The target is a DUF503 domain-containing protein from Armatimonadota.

Target sequence: MLIGALTVSYRLEGVETLKAKRQVVRGLLDSARNKFRIAAAEVEDLNLIGNVTLGFAAVSNDRRHLASLLQHLKEHLDSRMSYRITELREEVFEV

Starting nanobody, numbered sequentially along the chain: EVQLVESGGGLVQPGGSLRLSCAASGRIFLVFESGWFRQAPGKGRELVASIRWNGRNTYYPDSVEGRFTISRDNAKRMVYLQMNSLRAEDTAVYYCAAANKPGLGDEDIYWGQGTQVTVSS

Predicted starting complex, target first:
Amino acid sequence: MLIGALTVSYRLEGVETLKAKRQVVRGLLDSARNKFRIAAAEVEDLNLIGNVTLGFAAVSNDRRHLASLLQHLKEHLDSRMSYRITELREEVFEV
Amino acid sequence: EVQLVESGGGLVQPGGSLRLSCAASGRIFLVFESGWFRQAPGKGRELVASIRWNGRNTYYPDSVEGRFTISRDNAKRMVYLQMNSLRAEDTAVYYCAAANKPGLGDEDIYWGQGTQVTVSS
């Protein structure tokens, strides 16, 4: 069984409260979950207003399928906030 | 663990072409930005091409612009450098580099072992 994970960091401009940040984060997580049927959560920087770090995870038995899914996820995230993504890390491993 | 392995170097005549490949392996893939650097004997490493995860944000210094093209295939974890119209001054060891954030000169950069490119008659 393969697990694929993507960690994405964003810089948020014009967001001035933790409440406003949480609404942005909820929108990003929900958009990804609806499109990809993927596990998603905010994983770091929860109390920093200007920064967001999201984690995504999927399972598959097919390495090519998992690679394609992770690529489409990156394209989806890029199309919504391309100039604001500041960090990306991808992991793929067998369990 | 992060592993980068370059290939495709060699000896070529002036005006010739080479295509360098960089294979990323291991559990972690630093996908945000990848690039190629070169180092001639007795000189520092200089950036010759970079590309971001989306395959569209690229950079070339004036010394290679129009002659070198960087591309990537994230599904295969490959980054390529097509080098055309090679000149003697392109002779160097070429290194693949990858990072998880902007700035291929920063502390969070990973390097391959390098591949020799020699342009000589």
């Amino acid at each position: 069984m393969l697990i694929g994970a993507l960690t994405v960091s964003y810089r948020l401009e014009g967001v001035e409260t933790l409440k406003a940040k949480r609404q942005v984060v909820r929108g990003l997580l929900d958009s990804a979950r609806n499109k990809f049927r993927i596990a998603a959560a905010e994983v770091e920087d929860l109390n920093l207003i200007g920064n967001v770090t999201l984690g995504f995870a999927a399972v598959s038995n097919d390495r090519r399928h998992l690679a394609s899914l992770l690529q489409h996820l990156k394209e989806h995230l890029d199309s919504r906030m391309s100039y604001r993504i500041t960090e990306l890390r991808e992991e793929v491993f067998e369990v | 663990e992060v592993q980068l392995v370059e290939s495709g170097g060699g000896l070529v005549q002036p005006g010739g072409s080479l295509r360098l490949s960089c294979a990323a392996s291991g559990r972690i893939f630093l996908v945000f930005e990848s690039g190629w650097f070169r180092q001639a004997p007795g000189k520092g490493r200089e950036l010759v091409a970079s590309i971001r995860w989306n395959g569209r944000n690229t950079y070339y210094p004036d010394s290679v612009e129009g002659r070198f093209t960087i591309s990537r295939d994230n599904a295969k974890r490959m980054v390529y450098l097509q080098m055309n119209s090679l000149r003697a001054e392109d002779t160097a060891v070429y290194y693949c580099a990858a990072a998880n954030k902007p700035g291929l000169g920063d502390e969070d950069i990973y390097w391959g072992q390098g591949t020799q490119v020699t342009v000589s008659s």

All structures and binding effects described here are computed predictions, not laboratory measurements.

The first round changes the nanobody's isoleucine 28 to serine and phenylalanine 32 to tyrosine, both in CDR1. Ile28 packs against the target's Arg89 and Glu91, while Phe32 lies along its strand from Ile85 to Leu88. Predicted binding deteriorates relative to the starting sequence, which remains the parent. No reliable pose emerges, and the two effects cannot be separated.

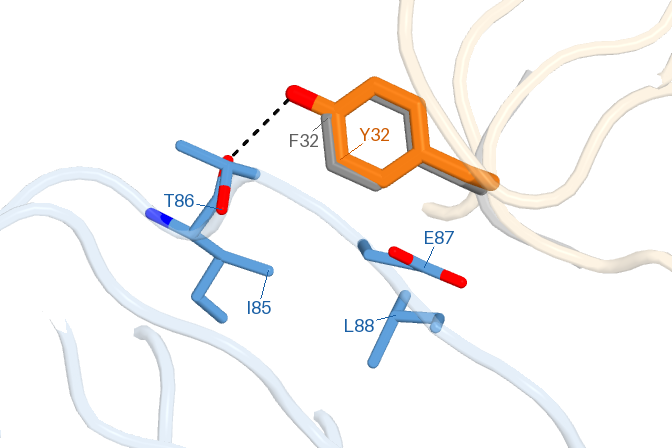
Phenylalanine 32 to tyrosine beside target Ile85 to Leu88, with the old side chain gray, the new one orange and the target blue. Dashes in these pictures mark polar contacts in a single prediction; a bond that most other predictions lack is treated as absent in the text.

Next come phenylalanine 32 to asparagine and, in CDR3, lysine 101 to aspartate, where the lysine rests on target Glu87. The pair leaves the modelled hold much looser than the parent's. The nanobody cannot be placed confidently; losing the ring and bringing an acid near Glu87 could both contribute.

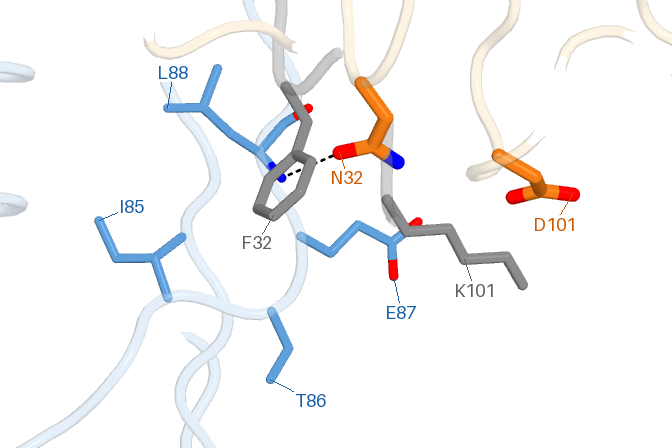
Phenylalanine 32 to asparagine and lysine 101 to aspartate, with target Ile85 to Leu88.

Round three combines phenylalanine 29 to tyrosine with phenylalanine 32 to tyrosine. Phe29 packs on target Glu90 and pairs with it backbone to backbone. This variant is predicted to be tighter and becomes the parent sequence. Tyr29 keeps those contacts, reaches target Val92 and hydrogen bonds to Arg63. Tyr32 keeps the ring's packing and adds hydrogen bonds to the target backbone at Ile85 and Leu88, although the nanobody's Asn100 loses its bond to Glu87. Adding polar contacts without sacrificing the rings plausibly helps, but neither substitution can take sole credit.

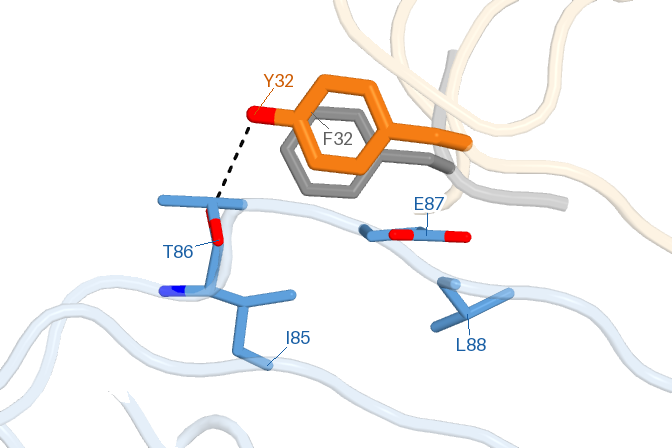
Phenylalanine 32 to tyrosine, with target Ile85 to Leu88.

In CDR3, we then have asparagine 100 to phenylalanine and proline 102 to leucine. Asn100 pairs with the backbone of target Leu88 and packs on Arg89; Pro102 only grazes Thr86. Computed binding falls sharply from the parent's. With no dependable pose, crowding by the ring or a loosened loop is only conjecture.

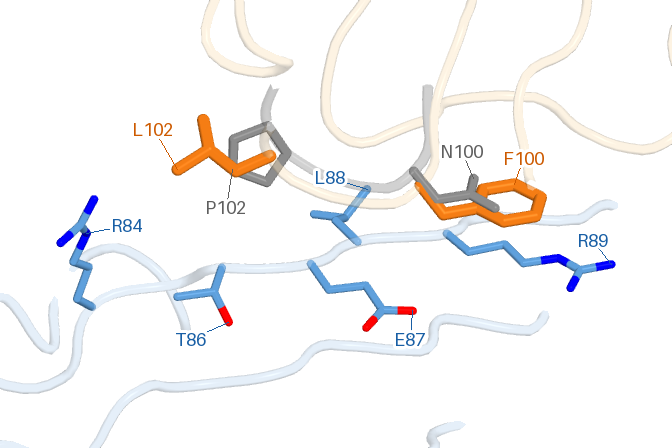
Asparagine 100 to phenylalanine and proline 102 to leucine, with target Arg84 and Thr86 to Arg89.

Round five pairs asparagine 54 to serine, in CDR2, with lysine 101 to leucine. Asn54 just brushes target Asp78, and Lys101 leans on Glu87. The predicted grip is far weaker than the parent's, and no convincing pose is found. Both variants lacking Lys101 fare badly, suggesting that positive charge suits Glu87, though each carries another substitution.

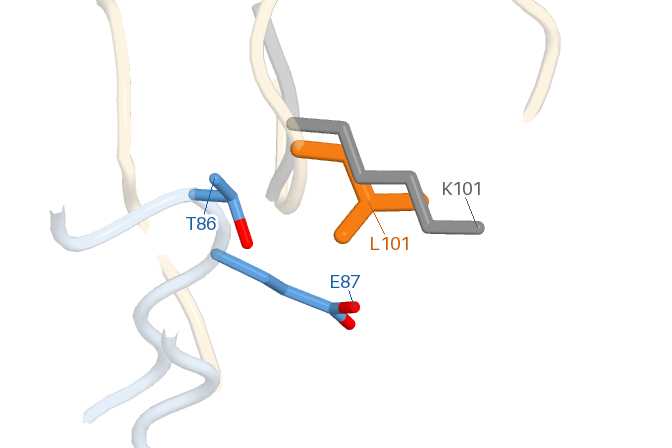
Lysine 101 to leucine, laid onto the parent's pose, near target Thr86 and Glu87.

Leucine 30 to asparagine comes next. In this parent's model, the CDR1 leucine packs on target Lys74 and Leu88 and shares a backbone hydrogen bond with Glu90. The variant is expected to bind more loosely. Asn30 keeps the backbone bond and engages Glu90 further, but leaves Lys74 and Leu88, apparently a poor exchange of nonpolar packing for polar contact.

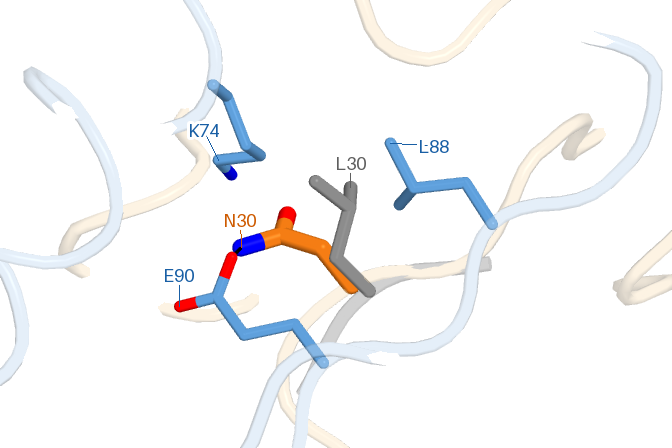
Leucine 30 to asparagine, with target Lys74, Leu88 and Glu90.

Round seven makes isoleucine 28 to serine and glycine 105 to aspartate. Ile28 sits against target Arg89 and Glu91, while Gly105, in CDR3, has no lasting target contact. Predicted binding improves, and both substitutions enter the parent sequence. Ser28 hydrogen bonds to Glu91, the nanobody's Val31 gains packing on target Lys74, and Asp105 stays off the interface. A hydroxyl may suit this charged patch, but serine was also in the first round's weaker pair, so context or Asp105 may matter as much.

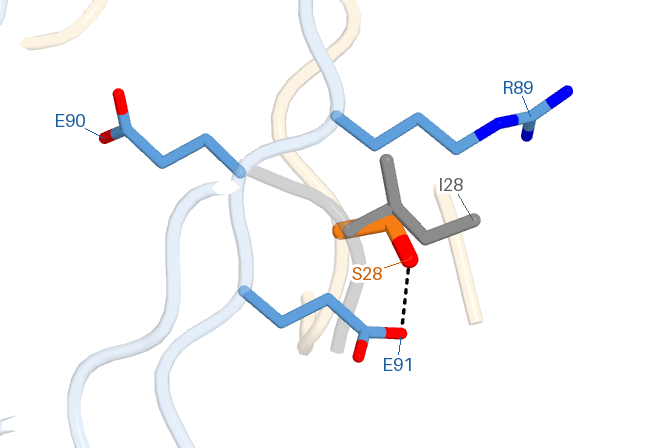
Isoleucine 28 to serine, with target Arg89, Glu90 and Glu91.

Then comes valine 31 to leucine, at a CDR1 position wedged against the target's helical Lys74 and strand Leu88. The modelled hold becomes much looser than the parent's. Leu31 keeps both contacts and reaches Arg89, and the nanobody's Arg77 gains a salt bridge to Glu90. However, its Asn100 shifts from Leu88 and Arg89 toward Glu87. I suspect the longer side chain disturbs the fit, despite the added contacts.

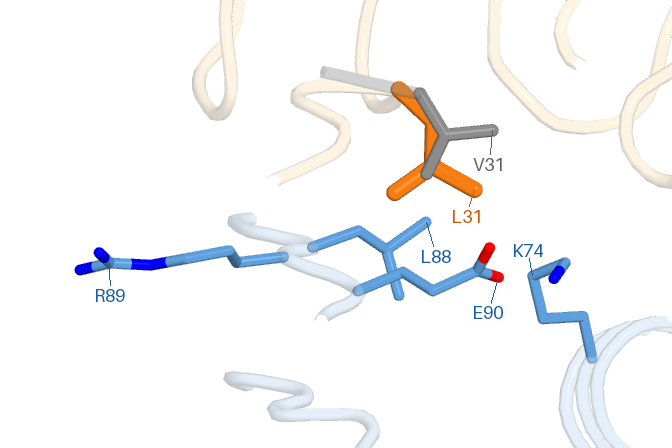
Valine 31 to leucine, with target Lys74 and Leu88 to Glu90.

Round nine is tyrosine 32 to leucine, replacing the ring that covers target Ile85 to Leu88 and bonds to the Ile85 backbone. The prediction is for far weaker binding than the parent's. Leucine reaches only Glu87 and Leu88, while the nanobody's Val31 loses target Lys74 and its Trp53 loses Ile85. The ring seems to support its neighbors as well as covering the strand.

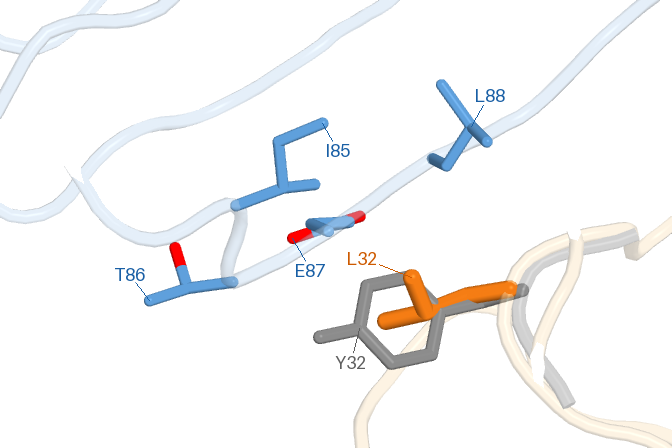
Tyrosine 32 to leucine, with target Ile85 to Leu88.

Tyrosine 29 to arginine and tyrosine 32 to glutamine follow, affecting the rings on target Glu90 and on Ile85 to Leu88. Computed binding deteriorates severely against the parent's, with no trustworthy pose. Arginine might complement Glu90, but any such benefit seems insufficient with both rings gone.

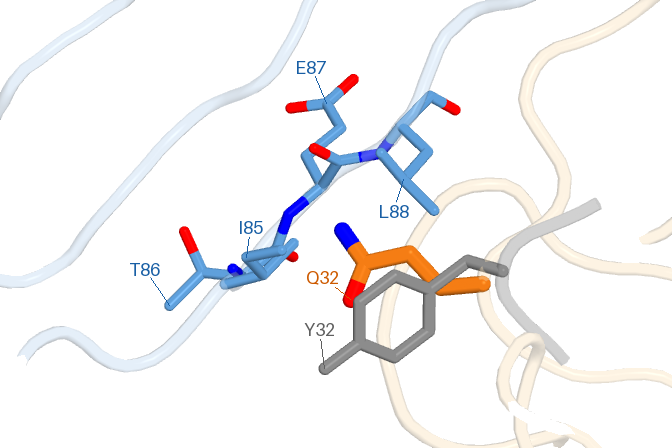
Tyrosine 32 to glutamine, laid onto the parent's pose, beside target Ile85 to Leu88.

Round eleven is leucine 30 to proline. In the current parent's model, Leu30 no longer makes steady contact with the target. The substitution leaves the predicted hold tighter and is carried forward. Pro30 makes no steady contact either, and the nanobody's Asn100 loses packing on target Leu88, so contacts do not explain the gain. Proline may stiffen CDR1 in a useful shape.

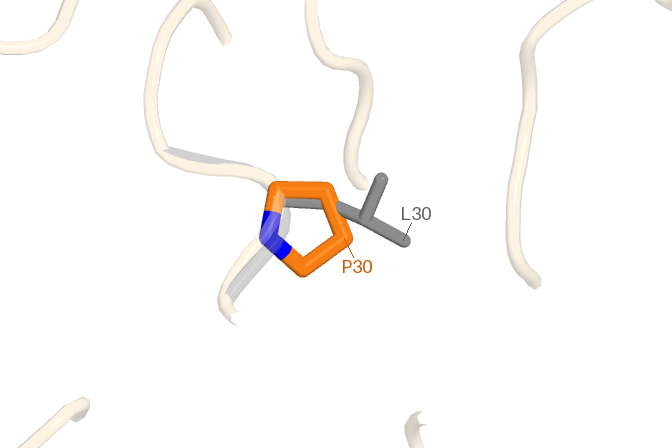
Leucine 30 to proline, with no target residue close enough to draw.

In CDR2, tryptophan 53 to leucine replaces an indole that spans the target's helix, at Lys74 and Asp78, and its strand, at Ile85 and Leu88. The variant is expected to be far looser than the parent. It has no well-defined pose, probably because leucine is too small to bridge the two.

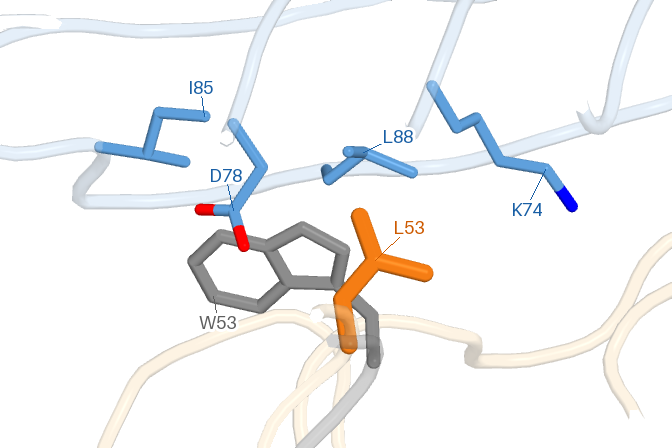
Tryptophan 53 to leucine, with target Lys74, Asp78, Ile85 and Leu88.

Round thirteen brings tyrosine 32 to aspartate and proline 102 to methionine. The tyrosine covers target Ile85 to Leu88, and the proline skims Thr86. Predicted binding drops far below the parent's, and the placement is uncertain. A short acid near Glu87 looks a poor replacement for the ring, though losing the proline may also hurt.

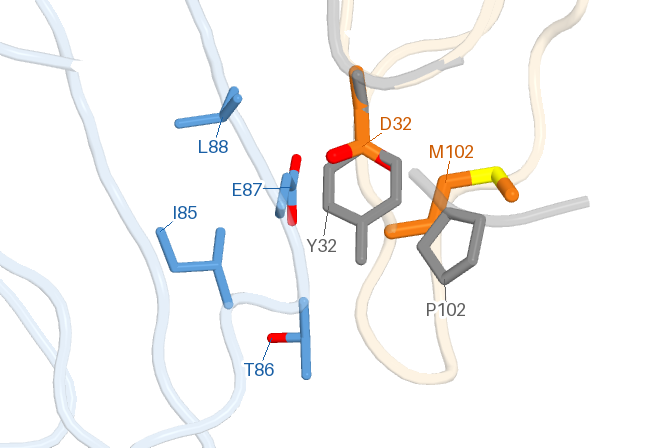
Tyrosine 32 to aspartate and proline 102 to methionine, laid onto the parent's pose, with target Ile85 to Leu88.

Next are tyrosine 29 to phenylalanine and asparagine 100 to glutamine. Tyr29 packs on target Glu90 and pairs with its backbone; Asn100 pairs with Leu88 and rests on Arg89. Together they leave the modelled hold much looser than the parent's. Both new residues keep the same contacts, so the cause is not apparent.

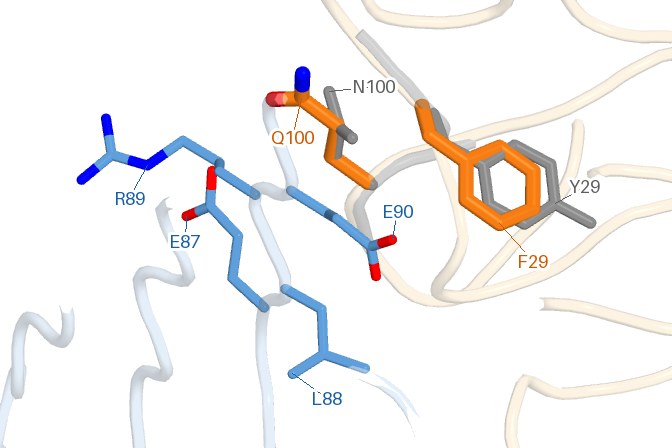
Tyrosine 29 to phenylalanine and asparagine 100 to glutamine, with target Glu87 to Glu90.

Round fifteen combines arginine 27 to proline with tyrosine 32 to leucine. Arg27, in CDR1, forms a salt bridge with target Glu91, packs on Phe93 and pairs with the Val92 backbone; Tyr32 covers Ile85 to Leu88. The prediction is looser than for the parent. Pro27 retains only the backbone bond, and Leu32 again gives up Ile85 and Thr86. Leucine alone fared poorly in an earlier parent, so the arginine's contribution remains unresolved.

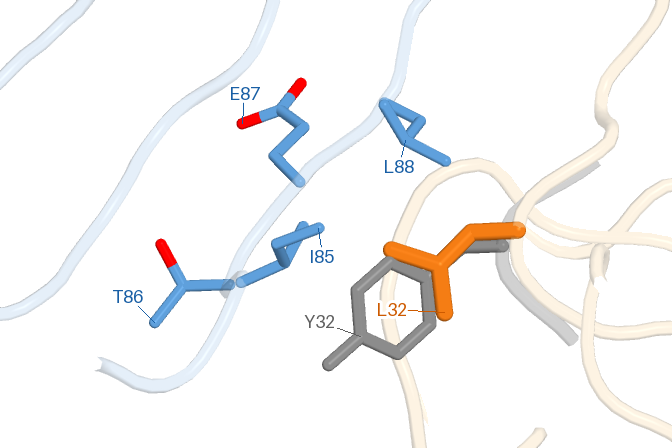
Tyrosine 32 to leucine, with target Ile85 to Leu88.

Serine 28 to histidine then accompanies tyrosine 32 to threonine. Ser28 now only grazes target Glu90 and Glu91, while Tyr32 still lies along Ile85 to Leu88. Computed binding deteriorates greatly from the parent's. His28 stays peripheral, Thr32 offers just a hydrogen bond to the Leu88 backbone, and the nanobody's Asn100 loses its own pairing there. The missing ring is the likelier cause, though it is not isolated.

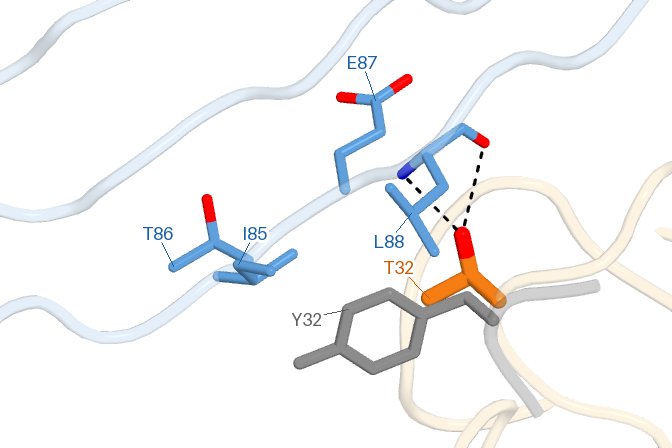
Tyrosine 32 to threonine, with target Ile85 to Leu88.

Round seventeen makes tyrosine 32 to asparagine alone, at the same stretch of target strand. The predicted hold is looser than the parent's. Asn32 touches only Leu88, and the nanobody's Tyr29, Val31 and Trp53 lose packing on target Glu90, Lys74 and Ile85, respectively. As with leucine, the smaller side chain appears to unsettle its neighbors.

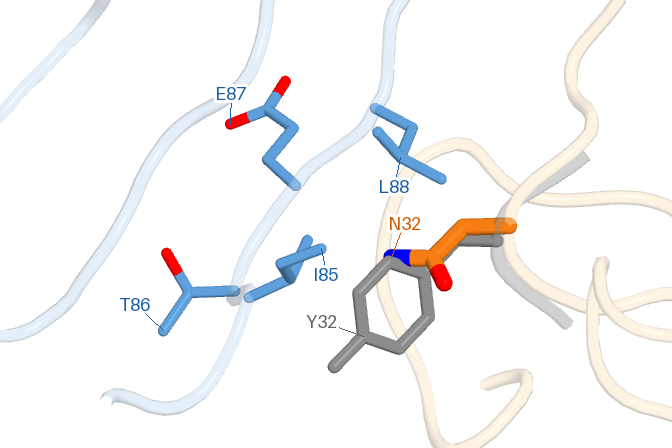
Tyrosine 32 to asparagine, with target Ile85 to Leu88.

The best design is therefore the parent from round eleven, carrying Ser28, Tyr29, Pro30, Tyr32 and Asp105. It is predicted to bind far better than the start, with moderate confidence in the modelled interface.

Final sequence: EVQLVESGGGLVQPGGSLRLSCAASGRSYPVYESGWFRQAPGKGRELVASIRWNGRNTYYPDSVEGRFTISRDNAKRMVYLQMNSLRAEDTAVYYCAAANKPGLDDEDIYWGQGTQVTVSS

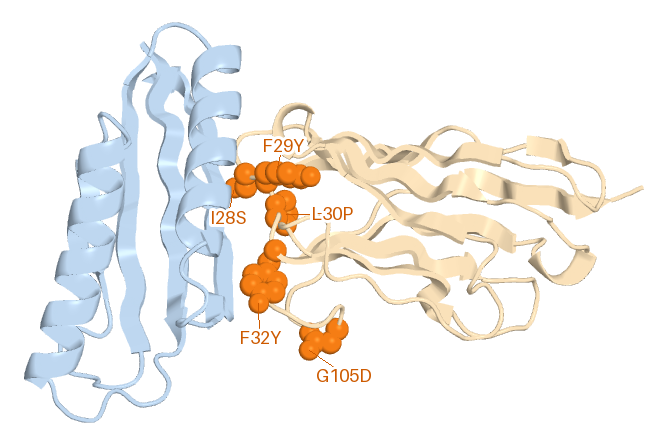
The final complex, with the target pale blue, the nanobody pale orange and side chains that differ from the start as orange spheres.

The predictions favor a binder that follows the target strand from Ile85 to Phe93, pairing with its backbone through nanobody positions 100, 29 and 27, and also reaches the adjacent helix. The clearest preferences are a large aromatic at 32, ideally tyrosine, tryptophan at 53 to span helix and strand, and compact valine at 31. Proline at 30 is favored despite making no steady contact, while Tyr29, Ser28 and Asp105 are supported only in combinations.

Around that core, the model pairs the nanobody's Arg27, Arg56 and Lys101 with the target's acidic Glu91, Asp78 and Glu87, and its framework Asn74 with target Gln71, though none is tested alone. The predictions argue against shrinking the side chain at 32 or 53, leucine at 31 and asparagine at 30. More tentatively, they discourage enlarging Asn100 or replacing Lys101 or Pro102.